Q: The target is an endonuclease domain-containing protein from Brevundimonas, possibly just one domain of it.

Target sequence: MSLPEVLLWGCLRRGGLQGLKFRRQHAIGSYILDFYCASARLAVEVDGEFHGDADQARHDLVRTHWLSEQGIQVLRIAARDVLDEKTRPDVLDAIVHAAAPSTPPGSPSPTNGGG

Starting minibinder: MERVRRRLRELVEALEGASFQESVRMIQELFAEARRELSEEEFIELIEELIREMERRLPLRRVRALLITQAGSRYQPFLAEALRRRRRRRAQ

This is the structural model for those sequences.
């Protein structure tokens, strides 16, 4: 694992981020996900610098679409944002938000089943 | 230009009612269209305006989380420049 992946795993392992259970290198279909939380159906991937390569961008879109058909959301995180301790908390916040149920911020949340 | 500004207005109007995932999708769609239609300078200025509108309507933590989702994308250099300009203005 790269340094940014090691740092992020240190935050995610053993339910360290709000009790979310992540697995490393989760295989699904023809893909391997860097970190996967089954309860949230959320994959988190640390990407290096994006170079504007059109073939890579197309492959990422195809992969993301296929995973979406499986009910899996993919959150791509820049390696530099993990490495920078000033932005690392924002990365963790994004993961928490993405793991939350898909309820708009202004909508009533399901509570007590009474609406 | 007109399509991009319409998309920005639609996004801004929907911000407070949108889920996090809907917000991410709307931003991605705006950036894709803006990158095709606008010069680099105009695109950076659009990003600055988007950030300002998000800050006006959303908690700061949510704004930061939304921006993080774009920092791992092909738009990172333009986002970084927009943030640098915003920092510079606030320092003055």
């Amino acid at each position: 694992m790269s340094l940014p992946e090691v740092l992020l795993w240190g935050c995610l392992r053993r339910g360290g981020l709000q009790g979310l259970k992540f697995r490393r290198q989760h295989a699904i279909g023809s893909y391997i996900l860097d970190f996967y939380c089954a309860s949230a159906r959320l994959a988190v991937e640390v990407d290096g610098e994006f170079h504007g390569d059109a073939d890579q961008a197309r492959h990422d879109l195809v992969r993301t679409h296929w995973l979406s058909e499986q009910g899996i959301q993919v959150l791509r995180i820049a390696a530099r944002d993990v490495l920078d301790e000033k932005t690392r908390p924002d990365v963790l916040d994004a993961i928490v938000h993405a793991a939350a149920p898909s309820t708009p911020p202004g909508s009533p949340s399901p509570t007590n089943g009474g609406g | 230009m007109e399509r991009v500004r319409r998309r920005l207005r639609e996004l801004v109007e929907a911000l407070e009612g949108a889920s996090f995932q809907e917000s991410v999708r709307m931003i991605q769609e705006l950036f894709a269209e803006a990158r095709r239609e606008l010069s680099e300078e105009e695109f950076i200025e659009l990003i600055e305006e988007l950030i300002r509108e998000m800050e006006r309507r959303l908690p700061l933590r949510r704004v930061r989380a939304l921006l993080i989702t774009q920092a791992g994308s092909r738009y990172q250099p333009f986002l970084a420049e927009a943030l640098r300009r915003r920092r510079r203005r606030r320092a003055q």

All structures and binding effects here come from computation, and none is a laboratory measurement.

The first trial is R62A. Binder R62, in helix 4, only grazes target H97. What does shortening it do?

A: The variant is predicted to bind worse, and it cannot be placed reliably on the target. So faint a contact does not explain the loss. The starting design remains the parent.

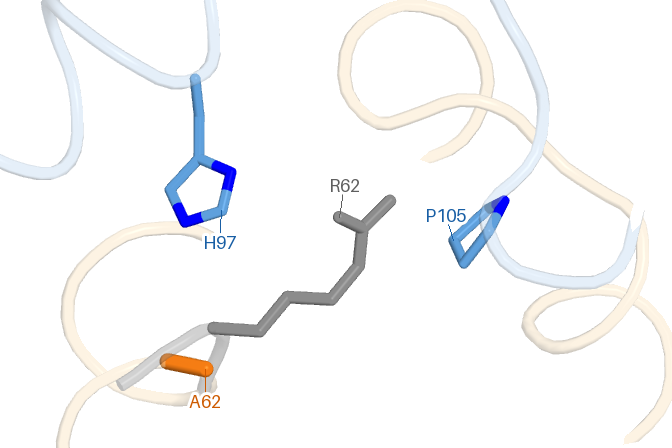
R62A laid onto the parent's pose near target H97 and P105, with the old side chain gray, the new one orange and target residues blue. In every panel, a dashed line is a polar contact in that particular model; some don't hold up in repeat predictions, and the text doesn't count them.

Q: Farther along helix 4, binder A71 brushes target A78 and D81. What about A71G?

A: Computed binding goes up, and this becomes the parent. G71 still brushes A78. Elsewhere, binder Q21 gains a hydrogen bond to the backbone of target A98, while binder A65 stops packing on target H97. Removing the methyl group may let the end of the helix settle more comfortably against the target.

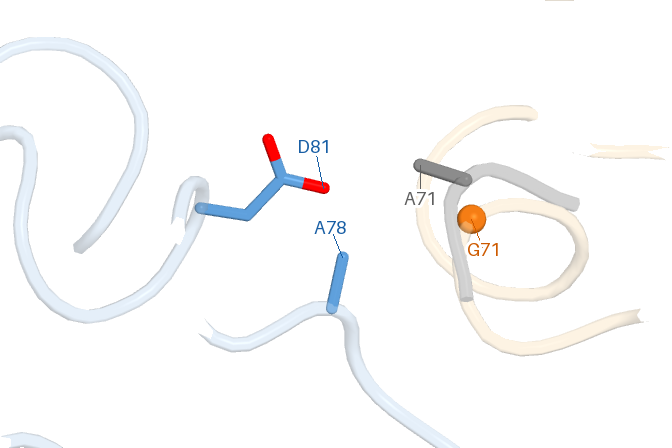
A71G with target A78 and D81.

Q: What if that glycine, with its light touch on target A78, is replaced in G71M?

A: It comes out behind in the prediction. Methionine reaches target A78, R80 and D81 but packs firmly on none. It probably adds bulk where there is no pocket to receive it, so G71 stays.

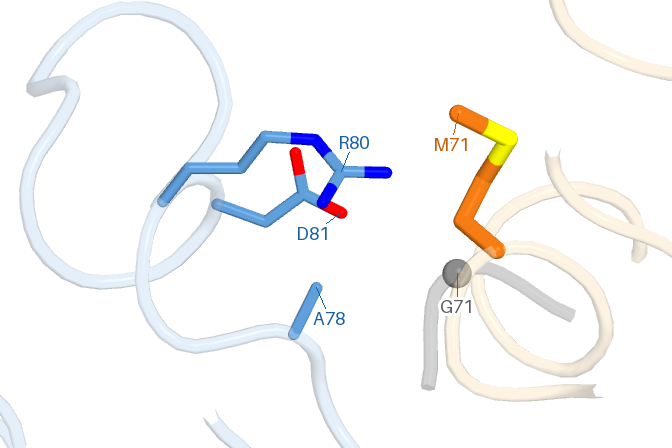
G71M with target A78, R80 and D81.

Q: Next are F20G and R74F together. Binder F20, in helix 2, lies against target A94, H97 and A98, and binder R74, in a loop, rests on target F50.

A: The pair is predicted to destabilize the complex and is dropped. G20 merely skims target H97 and A100, and F74 moves to target A57 and L61. Helix 2 rearranges its contacts: binder S19 meets target S102, binder V24 meets target A98, and binder Q21 trades its hold on target Q73 and A98 for a backbone hydrogen bond with A100. Losing the ring at position 20 is a plausible cost, but the two swaps cannot be separated.

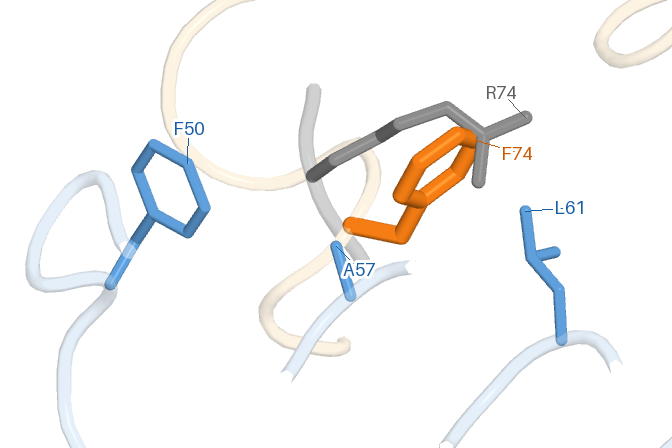
R74F with target F50, A57 and L61.

Q: How does G71V fare, putting a branched side chain where the glycine grazes target A78?

A: Computed binding goes down sharply, with no dependable bound arrangement. Valine branches right beside the backbone, which may be harder to accommodate in a tight spot than flexible methionine. The parent is unchanged.

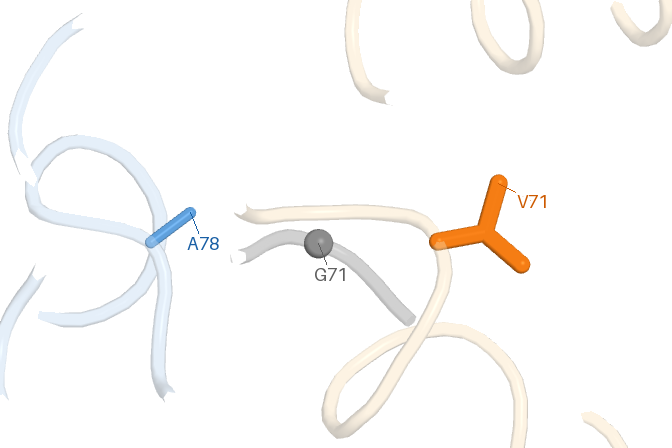
G71V with target A78.

Q: Binder S73 sits in the loop after helix 4, in faint contact with target F50. What does S73I do?

A: It is predicted to bind worse and is not kept. Isoleucine does pack against target D47, G48 and H51, and binder Q76 now rests on target R80. This patch is largely polar, so covering it with a hydrophobic group may bring little benefit.

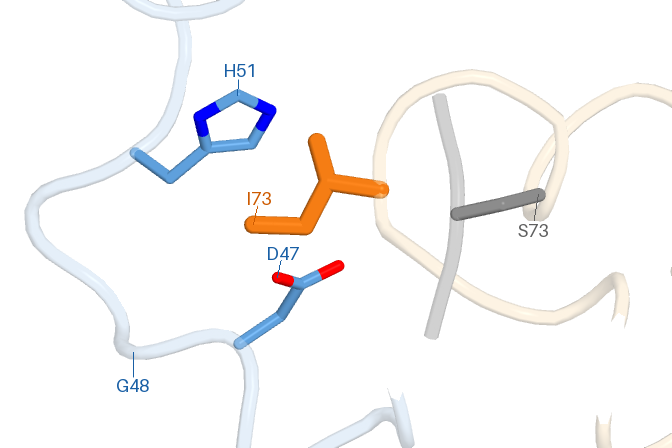
S73I with target D47, G48 and H51, the old binder laid onto the new pose.

Q: Now F20Y with A65I. Binder F20 packs on target A94, H97 and A98, and binder A65, in helix 4, sits against target D93 and A94.

A: That combination falls far behind in the prediction and yields no trustworthy pose. Both swaps enlarge residues facing the same target helix, so crowding is a reasonable guess, though either could be responsible. Neither is carried forward.

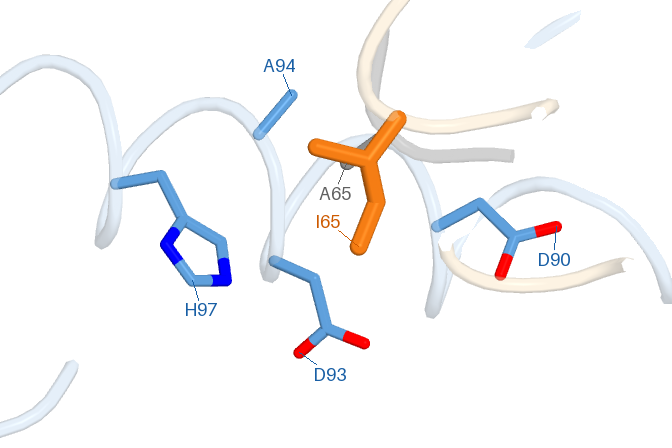
A65I with target D90, D93, A94 and H97.

Q: And A65Q alone, replacing the alanine that lies against target D93 and A94?

A: This is predicted to bind much worse, again without a settled placement, so A65 stays. Here one swap is enough. The likely reading is that the two helices approach closely and leave room for only a small side chain, which would also fit the trial containing A65I.

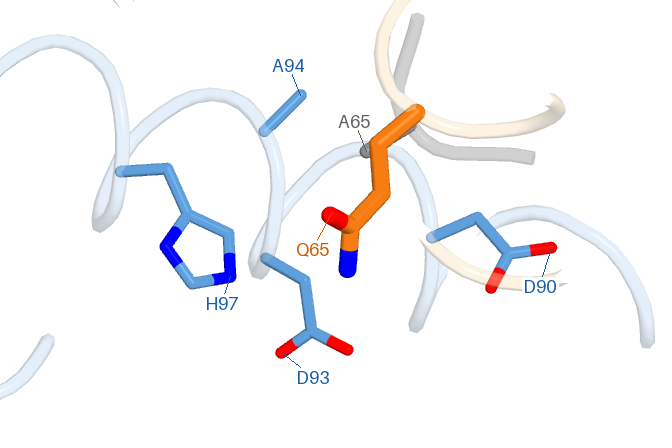
A65Q with target D90, D93, A94 and H97.

Q: Back in the loop, where binder S73 grazes target F50, what comes of S73L?

A: Computed binding goes down, and the serine stays. Leucine packs on target D47, E49 and F50. As with isoleucine, added contact does not pay, perhaps because it shields acidic groups from water or disturbs the loop.

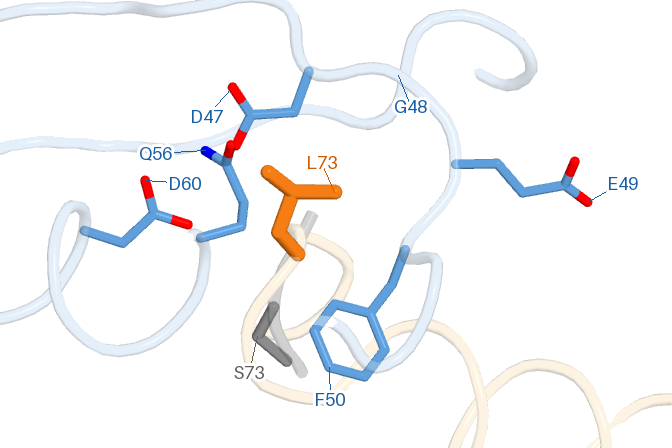
S73L with target D47, G48, E49, F50, Q56 and D60.

Q: The next trial combines T69A and Q76G. Binder T69, in helix 4, packs on target L75, and binder Q76, in helix 5, just reaches target R80.

A: Together they are predicted to stabilize the complex, and both enter the parent. A69 only brushes target L75 and R76, and G76 has no lasting target contact. Binder A65 regains its packing on target H97, while binder Q21 loses its hydrogen bond to target A98. Smaller side chains may let helix 4 seat better, but neither swap can take the credit alone.

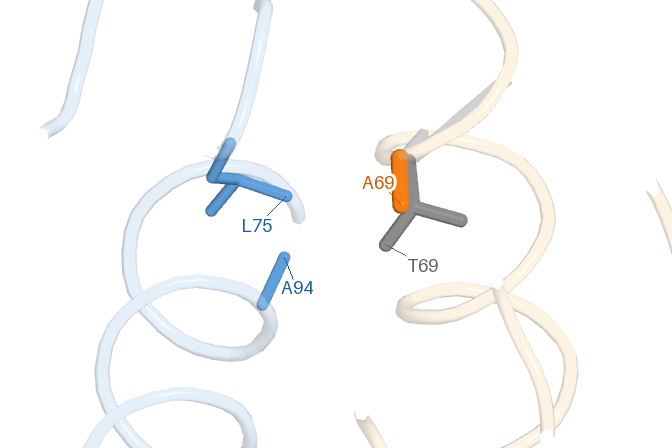
T69A with target L75 and A94.

Q: In this parent, binder S73 has no consistent contact with the target. What happens with S73E?

A: Computed binding drops steeply, and the swap is discarded. The glutamate packs on target F50, but it also brings a negative charge near target D47 and E49. Repulsion could explain why it costs more than the hydrophobic replacements.

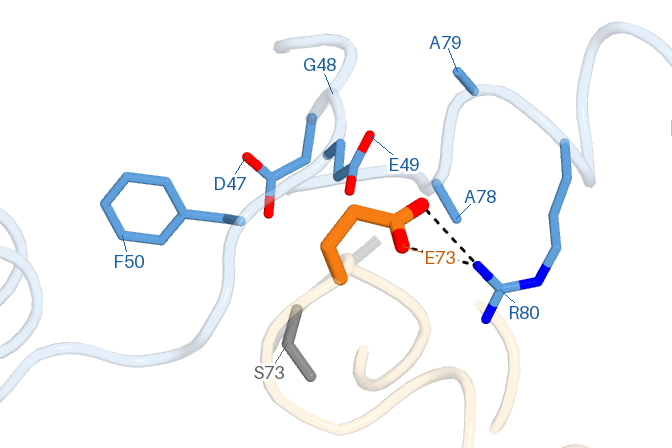
S73E with target D47, G48, E49, F50, A78, A79 and R80, the old binder laid onto the new pose.

Q: What about S73A, which simply removes the hydroxyl from that same unengaged serine?

A: It comes out behind in the prediction, so S73 remains. The backbone of A73 forms a hydrogen bond to target D47, and binder Q21 recovers its bond to target A98, so the contacts do not account for the loss. Bulk cannot be the whole story at this position. Serine may help the loop hold its shape or stay solvated.

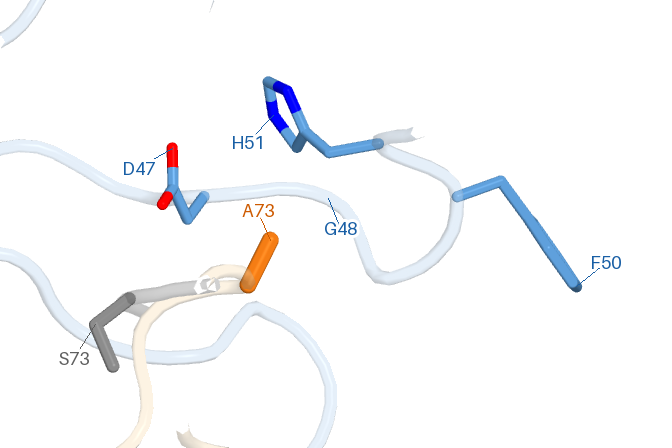
S73A with target D47, G48, F50 and H51.

Q: Binder G71 now lightly touches target A78 and D81. How does G71Y do?

A: It is predicted to bind far worse, and no convincing complex emerges. Glycine, which stays, has now done better here than alanine, methionine, valine and tyrosine. That suggests very little room, or a need for glycine's backbone freedom.

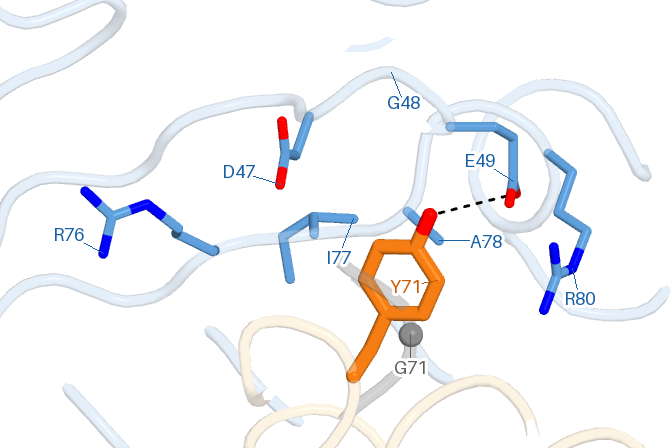
G71Y with target D47, G48, E49, R76, I77, A78 and R80.

Q: Consider I68A with G72A. Binder I68, in helix 4, nestles among target D81, D90, V91 and A94. Binder G72, in the loop, makes a backbone-to-backbone hydrogen bond with target R76.

A: The pair is predicted to destabilize the complex severely, leaving its geometry uncertain, and is set aside. I68A removes much of a well-packed hydrophobic side chain, while G72A adds a methyl group where the backbones meet. Either could do the damage.

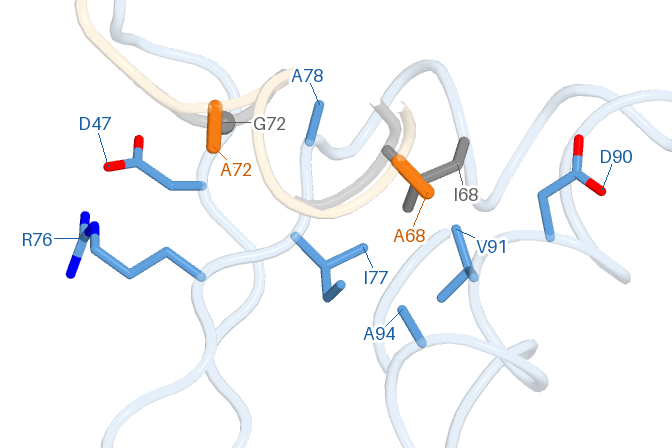
I68A and G72A with target D47, R76, I77, A78, D90, V91 and A94.

Q: Over in helix 2, binder Q21 packs on target Q73. What does Q21M give?

A: It comes out ahead in the prediction and becomes the parent. M21 keeps the contact with target Q73 and also packs on target A98, and binder R61 gains packing against target D93. Methionine is about as long as glutamine but nonpolar, which probably suits the methyl group of A98.

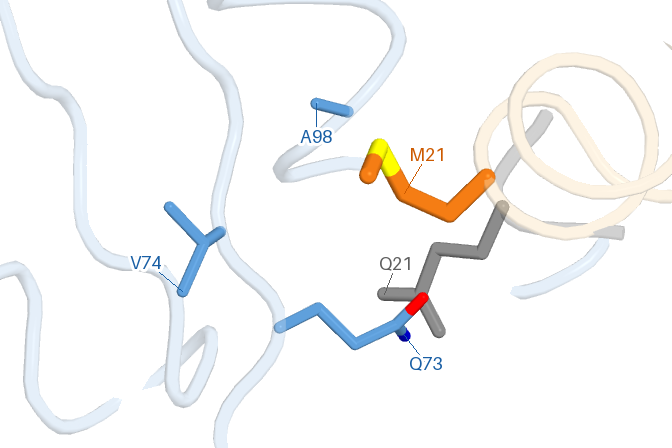
Q21M with target Q73, V74 and A98.

Q: Next, I68L with G76S. Binder I68 rests against target D81, D90, V91 and A94, and binder G76 grazes target R80.

A: Computed binding goes down a long way, and neither swap is kept. S76 makes a hydrogen bond to target R80, but L68 packs only on target D81 and D90, losing the hydrophobic V91 and A94. Binder R61 also loses its packing on target D93. Leucine's different branching may fit this site poorly, although the serine could contribute.

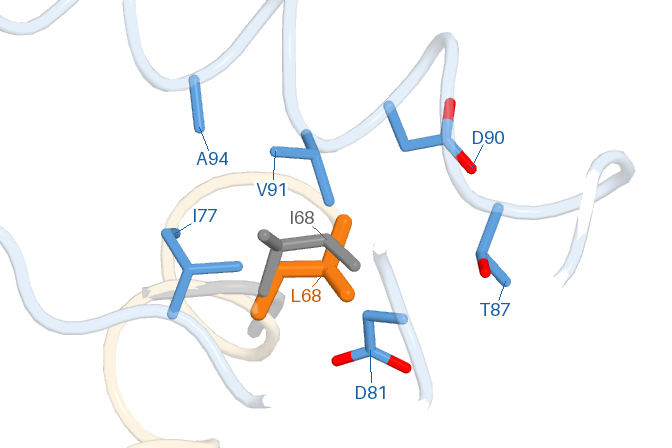
I68L with target I77, D81, T87, D90, V91 and A94.

Q: What if I68L is paired with S73E instead? Binder I68 starts with those same contacts, and binder S73 brushes target F50.

A: This too is predicted to bind much worse, so the parent stands. L68 holds target D90 and V91 but loses D81 and A94, and E73 only skims the target loop from G48 to H51. Binder R62 gains packing on target H97, while binder R61 loses it on target D93. S73E was already very costly alone, so this says little about leucine, beyond its missing A94 in both pairings.

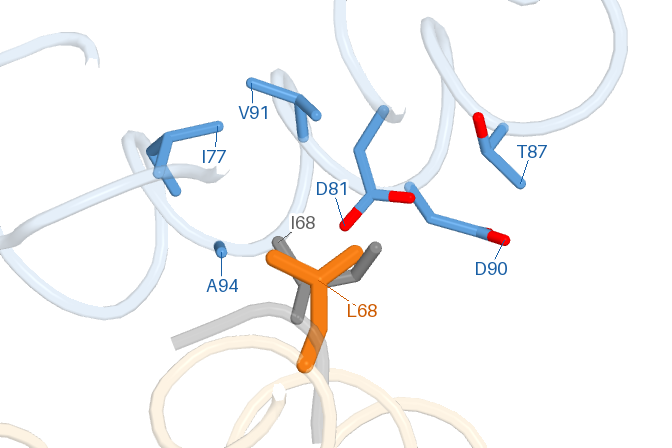
I68L with target I77, D81, T87, D90, V91 and A94.

Q: Binder E16, in helix 1, makes no persistent contact with the target. What is the effect of E16G?

A: Computed binding is essentially unchanged. G16 makes no lasting contact either, as fits a position outside the interface. The parent keeps E16.

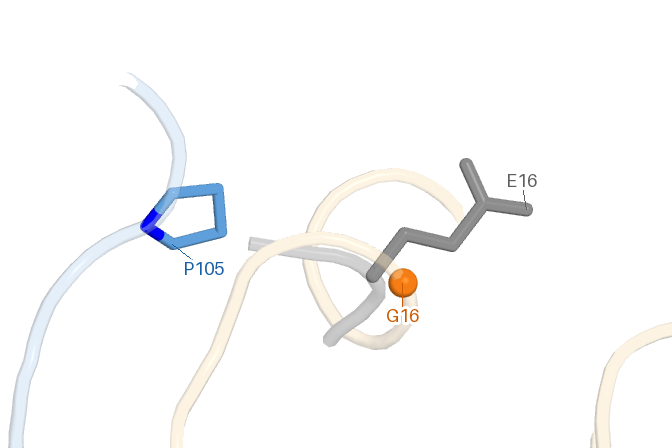
E16G with target P105.

Q: Binder G72 lies in light contact with target D47, F50, R76, I77 and A78. How does G72K turn out?

A: It lands far behind in the prediction and is not adopted. Lysine packs on target D47 and A78 and hydrogen bonds to the backbone of E49, and binder R62 meets target H97. But binder I68 loses its packing on target A94, as does binder R61 on target D93. A side chain here may push helix 4 out of its seat, a cost that a positive charge near acidic residues apparently cannot repay.

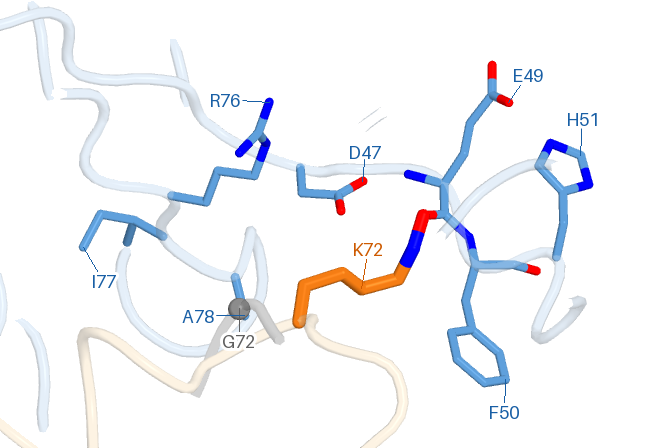
G72K with target D47, E49, F50, H51, R76, I77 and A78.

Q: Which design is best overall?

A: The one carrying Q21M, T69A, A71G and Q76G. It is predicted to bind far better than the start, and its interface is modelled with confidence.

Final sequence: MERVRRRLRELVEALEGASFMESVRMIQELFAEARRELSEEEFIELIEELIREMERRLPLRRVRALLIAQGGSRYGPFLAEALRRRRRRRAQ

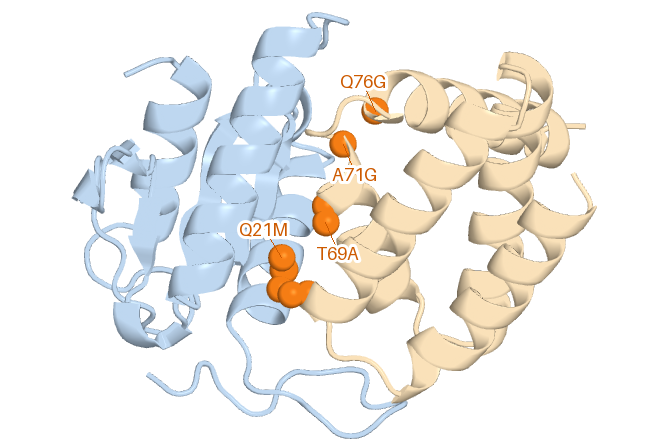
The whole final complex, with the target pale blue, the binder pale orange and the side chains that differ from the start as orange spheres.

Q: So what does this target want from a binder?

A: The predictions favor close packing by binder helices 2 and 4 on the target helix that runs through D90 to A98. From helix 2, aromatic F20 covers target A94, H97 and A98, and nonpolar M21 spans target Q73 and A98. From helix 4, R61 forms a salt bridge with target D93, R64 rests on target D90, small A65 fits against target A94 and H97, and branched, hydrophobic I68 sits among target D81, D90, V91 and A94. F20 and I68 change only in paired swaps, so the case for them rests partly on their contacts. R61 and R64 are never varied, while nearby R62 is favored over alanine despite touching little.

Around the end of helix 4, the predictions favor small binder residues: glycine at 71 and 72, serine at 73, and alanine at 69 together with glycine at 76. They argue against bulk at 65, 71 or 72, and against hydrophobic or especially acidic replacements at 73, beside the target's D47 and E49. Extra contacts along that edge repeatedly come with weaker computed binding, so the favored binder keeps it trim and preserves the packing between the helices.